# Nanobody edits against an HTH lysR-type domain

The target is an HTH lysR-type domain-containing protein from Pseudomonadota.

Target sequence: MRDLNDLYYFVQVVDYGGFAPAGRALGMPKSKLSRRIALLEESLGVRLLQRSSRRFAVTDIGQEYYQRCQAMLVC

Starting nanobody, numbered sequentially along the chain: QVQLQESGGGLVQAGGSLRLSCAASGRSIKHFTMGWYRQAPGKERELVATIFIGGGTDYADSVRGRFTIARDNAKNTVYLQMNSLNPEDTAVYYCNAIQYAGYSDEREEYWGQGTQVTVSS

Here is the predicted structure of the unmutated complex.
């Protein structure tokens, strides 16, 4: 069964611009949020987020996935 | 680095409107959480409005329904539309930009110099 919460968590991380601000908004430790996103990436076989320690960034594939998830969640 | 320059402040009658602008230079603001703060004489600086990278907004209770924050990433500018102004809104208004690190709690934070808003009764 697909976990729609992981799609929501990914959208929130992108919307807030980082694991720290998204974790605060969701009431989740950022390490748990990061692990949930990493598991989502593994299940999809792609990287959605760039793992730079300096600045938060989304991969090209991640941008496409974000737009599709956002459209789905609005409905 | 990022430089922020506020404009659009001034003197306005109670019930009136003003639109503040915050022009950014140096880097694109599209990856920044942008905000407006204000500080009245003798008071602490307080958050007025926030606009997140994805477009979500949040407002202080005292301005909700009257103020609107918006971003225009193409112009590298953030706006604060202030309607139904009252004398309690008199303050210096500051633009703020924050970009978070990838996986650490570190962040880059930038402030403008401020623009004065004065609402006369």

All structures and outcomes here were computed from predicted complexes rather than measured.

## Trial 1: G102→M

G102→M, in CDR3, rendered the binder more potent in the prediction. Glycine had only grazed the target, whereas methionine packed on target F19 and F56 and formed a backbone hydrogen bond with target R54. Its flexible, nonpolar side chain probably filled space beside the aromatic rings.

Binder Y103 gained a backbone hydrogen bond to target K30 but stopped packing on target S34 and R51, and binder F52 left target Y16. The variant became the baseline.

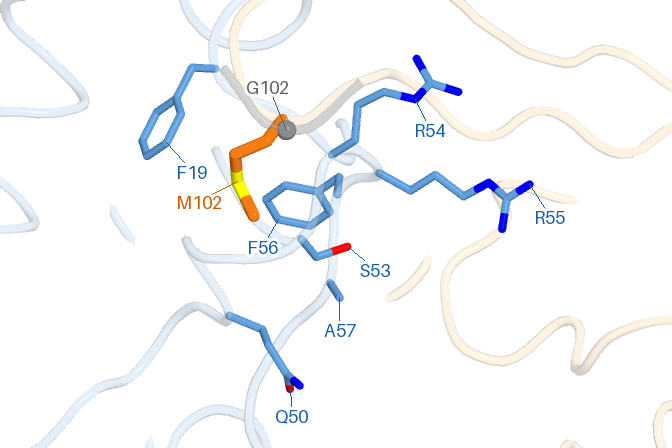
G102→M near target F19, R54 and F56, with the old side chain gray, the new one orange and target residues blue. Throughout, dashed lines are the polar contacts of just the one model drawn; the text counts only contacts that most of the models share.

## Trial 2: E108→I

Carrying E108→I in CDR3, the binder formed a weaker predicted interaction than the baseline did. Isoleucine packed on target R55 but could not keep glutamate's salt bridge to it, and binder R27 stopped packing there too. This arginine seemed better served by an opposite charge. The edit was dropped.

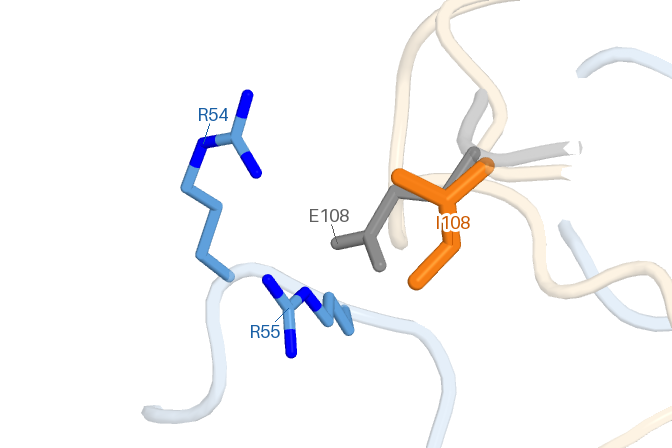
E108→I beside target R54 and R55.

## Trial 3: M102→Y

Introduced into the baseline, M102→Y produced a large loss in predicted binding. Methionine had fitted against target F19 and F56, but with tyrosine no reliable binding pose emerged. A rigid ring with a polar tip may not fit where a flexible chain does. M102 stayed.

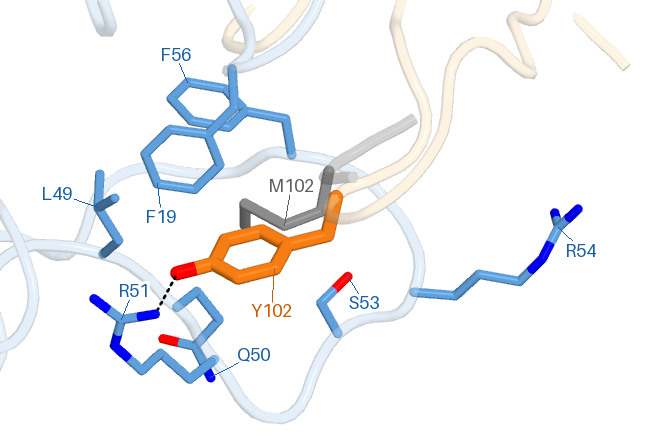
M102→Y near target F19, Q50 and F56.

## Trial 4: E106→M

For E106→M in CDR3, predicted binding was about level with the baseline. The salt bridge to target R54 disappeared and the new methionine found no lasting partner, while binder M102 picked up packing on target Q50. Either the bridge contributed little or that packing offset its loss. The edit was not kept.

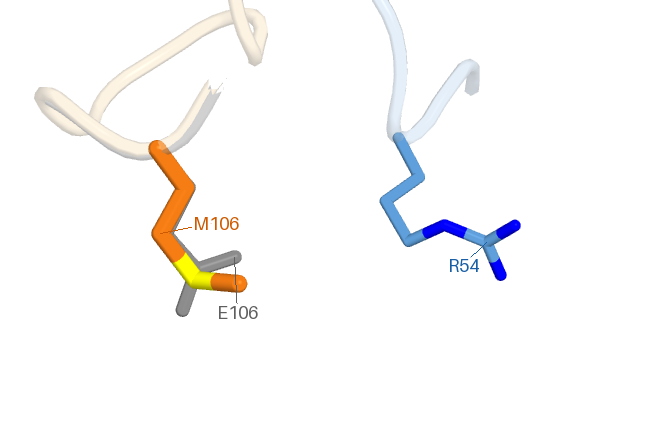
E106→M beside target R54.

## Trial 5: Y100→N/D105→N

The Y100→N/D105→N substitutions in CDR3 sharply reduced predicted affinity, and the complex could not be modelled with confidence. Y100 had packed on target P21 and shared a backbone hydrogen bond with target F56, while D105 had formed a salt bridge with target R24. Asparagine offers neither a ring nor a charge, so either edit could have been responsible. Both were discarded.

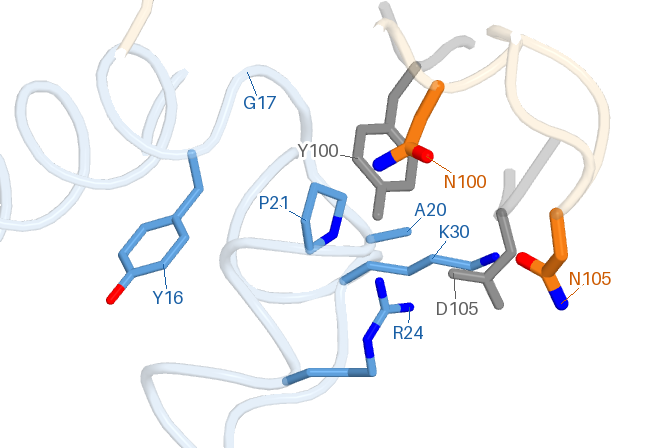
Y100→N/D105→N laid onto the baseline's pose, near target P21, R24 and K30.

## Trial 6: G54→Y/M102→W

G54→Y/M102→W rendered the binder far less potent in the prediction, leaving its placement uncertain. G54, in CDR2, had lightly touched target V14, Y66 and Q67, and M102 had packed on target F19 and F56. Tryptophan may have crowded that site, as suspected for tyrosine in trial 3, but the paired edits could not be separated. Neither was kept.

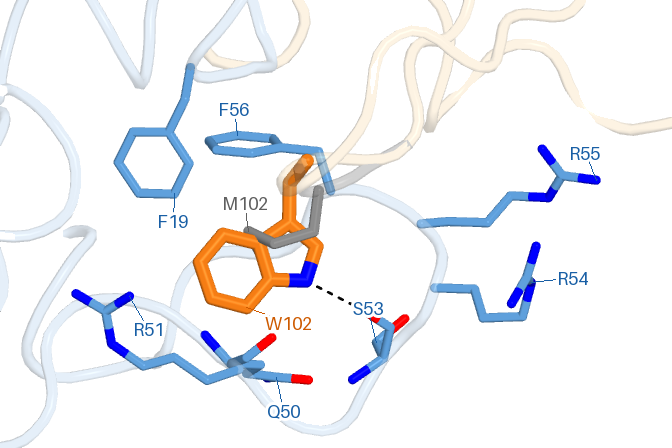
The M102→W edit near target F19, R54 and F56.

## Trial 7: R27→Q/G54→Y

Carrying R27→Q/G54→Y, the binder was predicted to interact more weakly than the baseline. In CDR1, glutamine removed a positive charge close to target R55 but also gave up arginine's packing on it. Y54 reached target V14, V58, Q63 and Y66, far more contact than glycine had made.

However, binder K30 lost its salt bridge with target D60, and binder H31 left target A57 and V58. The added bulk may have displaced CDR1, though either edit could have contributed. The baseline stood.

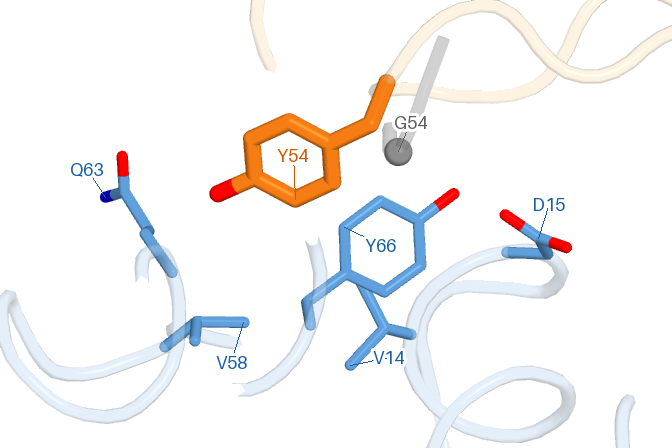
The G54→Y edit near target V14, V58, Q63 and Y66.

## Trial 8: G54→V

Introduced into the baseline, G54→V produced a loss in predicted binding. Valine packed on target V14 and Y66, which glycine had only brushed, and no contacts were lost elsewhere, so the contacts did not explain the result. The CDR2 loop may need glycine's backbone freedom. G54 stayed.

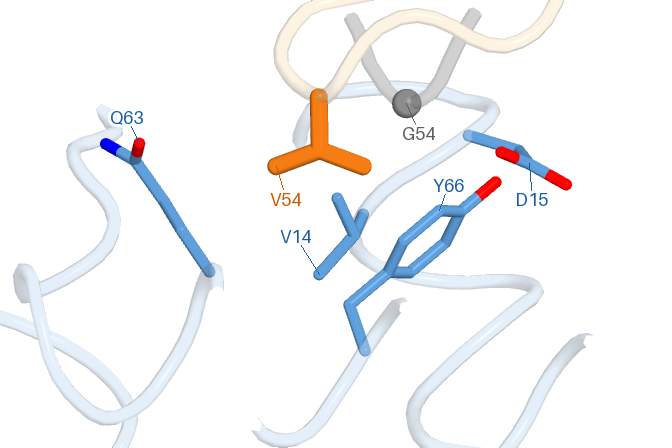
G54→V near target V14 and Y66.

## Trial 9: I53→V

With I53→V in CDR2, predicted binding was essentially unchanged from the baseline. The shorter side chain still packed on target V14 but no longer on F56, and a backbone hydrogen bond to target Q63 appeared. Either branched, nonpolar residue seemed adequate here. I53 was retained.

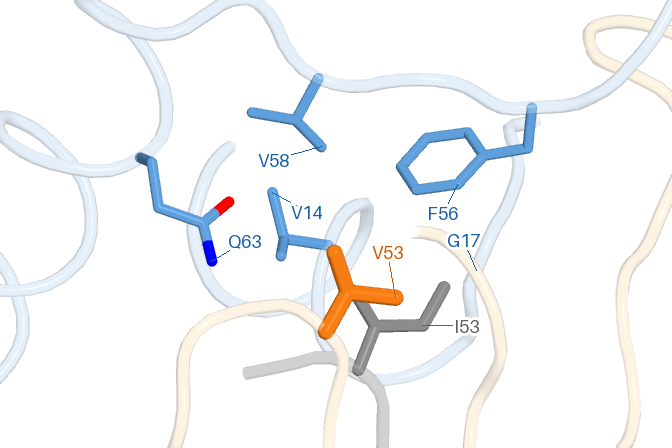
I53→V near target V14, F56 and Q63.

## Trial 10: D105→W/E106→G

The D105→W/E106→G substitutions greatly reduced predicted affinity and gave no dependable pose. They removed the acids that had paired with target R24 and R54. Since the R54 bridge had been expendable in trial 4, position 105 was the likelier cause, although glycine could also have loosened CDR3. Both edits were dropped.

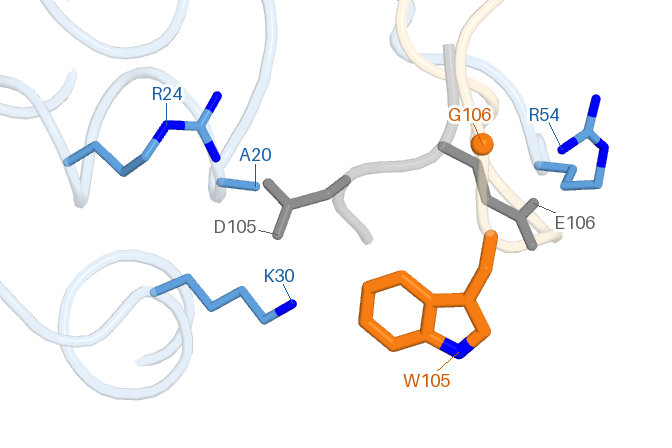
D105→W/E106→G laid onto the baseline's pose, near target R24, K30 and R54.

## Trial 11: R27→I/Y100→D

R27→I/Y100→D rendered the binder much less potent in the prediction, with no trustworthy complex. R27 had rested on target R55, and Y100 on target P21. A small, charged aspartate would be a poor replacement for a ring against proline, but its effect was not isolated from that of isoleucine. The baseline was unchanged.

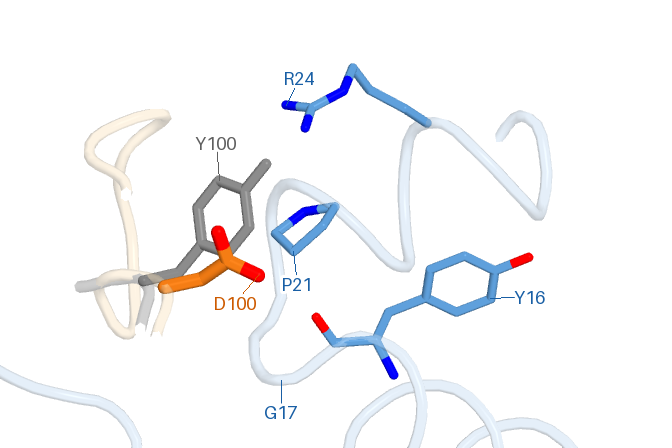
The Y100→D edit near target Y16, P21 and R24.

## Trial 12: K30→L/M102→G

Carrying K30→L/M102→G, the binder formed a weaker predicted interaction than the baseline did. In CDR1, leucine gave up the salt bridge to target D60 and only skimmed target Q63. Glycine lost methionine's packing on target F19 and F56 and the backbone bond with R54.

Binder F52 returned to target Y16, and binder Y103 lost its backbone bond to target K30. Undoing trial 1 could account for the decline, leaving leucine's effect unclear. Neither edit was kept.

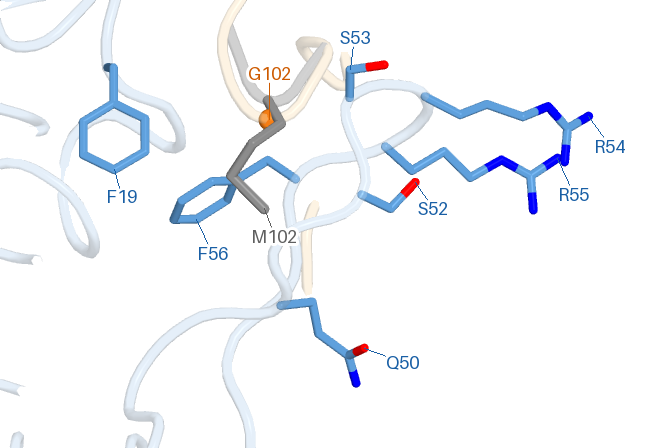
The M102→G edit near target F19, R54 and F56.

## Trial 13: A101→S/Y103→R

Introduced into the baseline, A101→S/Y103→R in CDR3 produced a large loss in predicted binding, and no convincing pose was found. A101 had lain lightly against target R54, R55 and F56. Y103 had packed on target F19 and hydrogen-bonded to target K30 and R51. Arginine may have been repelled by those basic residues, though serine could also have disturbed the loop. Both were discarded.

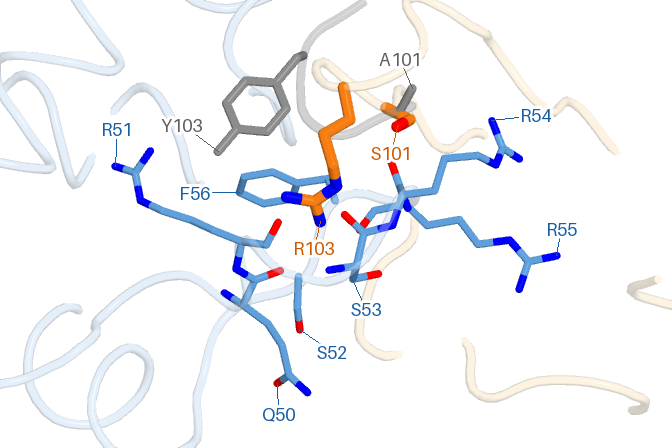
A101→S/Y103→R laid onto the baseline's pose, near target R51, R54, R55 and F56.

## Trial 14: D105→Q

For D105→Q, predicted binding fell far below the baseline, and the binder could not be placed reliably. Glutamine is longer than aspartate and uncharged, so it cannot form the salt bridge with target R24. Together with trials 5 and 10, this single edit suggested that the short acid was an anchor. D105 stayed.

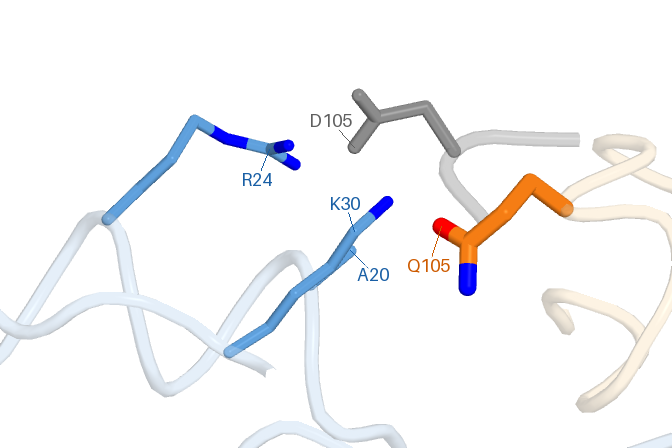
D105→Q laid onto the baseline's pose, near target A20, R24 and K30.

## Trial 15: Y100→G

The Y100→G substitution severely reduced predicted affinity and left the pose unresolved. Glycine could in principle keep the backbone hydrogen bond with target F56, but has no side chain to lay on target P21. As the asparagine and aspartate variants had hinted, the ring probably supplied important packing and may have steadied CDR3. Y100 stayed.

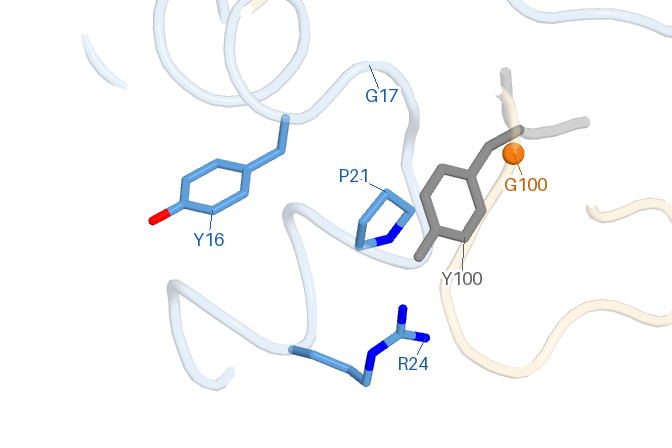
Y100→G laid onto the baseline's pose, near target Y16, P21 and R24.

## Trial 16: Y103→D

Y103→D rendered the binder neither more nor less potent in the prediction. Aspartate lost tyrosine's packing on target F19 and its hydrogen bonds to K30 and R51, remaining only in slight contact with target K30. Binder M102 gained packing on target Q50. The ring was apparently dispensable, perhaps because an acid suits these basic surroundings. The edit was not adopted.

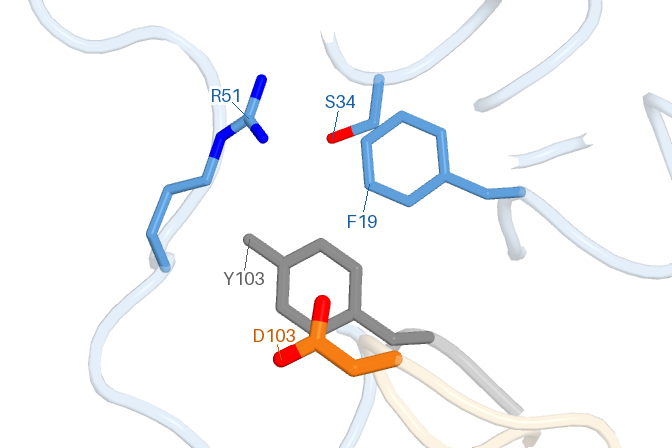
Y103→D near target F19, S34 and R51.

## Trial 17: G54→D

Carrying G54→D, the binder formed a far weaker predicted interaction than the baseline, with no credible pose. Glycine had lightly touched target V14, Y66 and Q67. Aspartate would bring both bulk and charge against this partly nonpolar patch, and repulsion from nearby target D15 may have added to the cost. It was dropped.

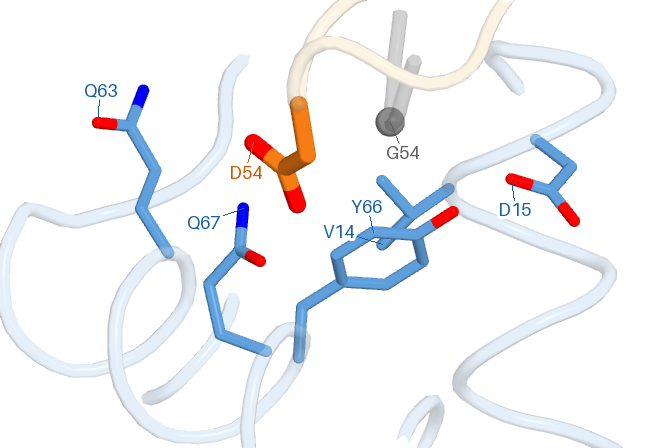
G54→D near target V14, D15, Y66 and Q67.

## Trial 18: G54→Y

Introduced alone into the baseline, G54→Y produced a loss in predicted binding. Tyrosine again packed on target V14, V58, Q63 and Y66, and binder F52 regained target Y16. Meanwhile, CDR1 lost contacts: R27 with target R55, K30 with target D60, and H31 with target V58.

Tyrosine was thus enough to cause a decline like that in trial 7. With valine and aspartate also unfavorable, the position seemed to prefer no side chain. G54 was retained.

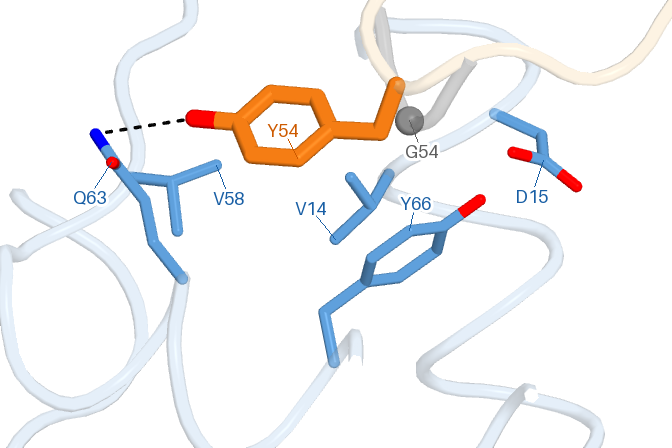
G54→Y near target V14, V58, Q63 and Y66.

## Trial 19: H31→F/T33→V

With H31→F/T33→V in CDR1, predicted binding improved on the baseline. Phenylalanine kept histidine's packing on target A57 and V58 with a less polar ring. Threonine had barely reached target D15, whereas the similarly sized valine packed on target Y16, as did binder F52.

Binder Q1 gained a hydrogen bond to target R55, and binder K30 traded its salt bridge with target D60 for a hydrogen bond to Q63. A better nonpolar match plausibly explained the gain, but neither edit was tried alone. Both were carried forward.

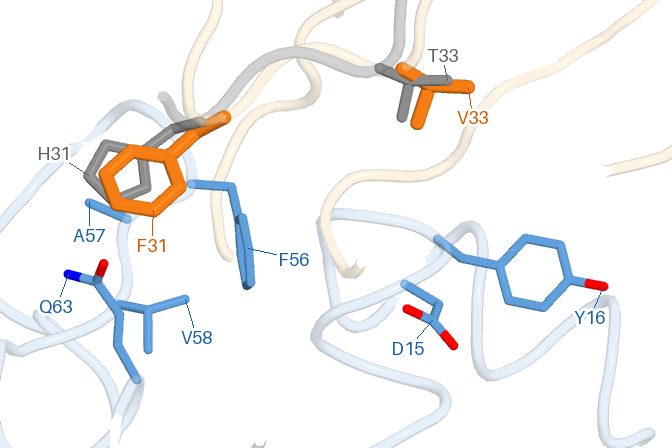
H31→F/T33→V near target D15, Y16, A57 and V58.

## The final design

The best design combined H31→F/T33→V/G102→M. It was predicted to bind far better than the starting nanobody, with moderate confidence in the modelled interface.

Final sequence: QVQLQESGGGLVQAGGSLRLSCAASGRSIKFFVMGWYRQAPGKERELVATIFIGGGTDYADSVRGRFTIARDNAKNTVYLQMNSLNPEDTAVYYCNAIQYAMYSDEREEYWGQGTQVTVSS

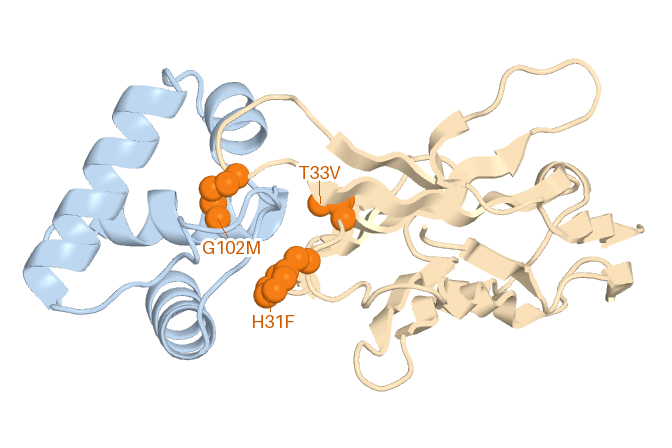
The final complex, with the target pale blue, the binder pale orange and side chains that differ from the start as orange spheres.

## What this target wants from a binder

The predictions favor an interface anchored by CDR3: an aromatic ring at 100 on target P21, a flexible nonpolar chain at 102 against target F19 and F56, and aspartate at 105 facing target R24. An acid at 108 helps at target R55, while positions 103 and 106 each tolerated a very different residue.

In the other loops, they favor phenylalanine at 31 and valine at 33, tested as a pair, against target A57, V58 and Y16. Position 53 takes isoleucine or valine against target V14, and position 54 is best left as glycine.

They argue against small residues at 100, bulky rings at 102, loss of charge at 105 or 108, and side chains at 54, even ones that add contacts.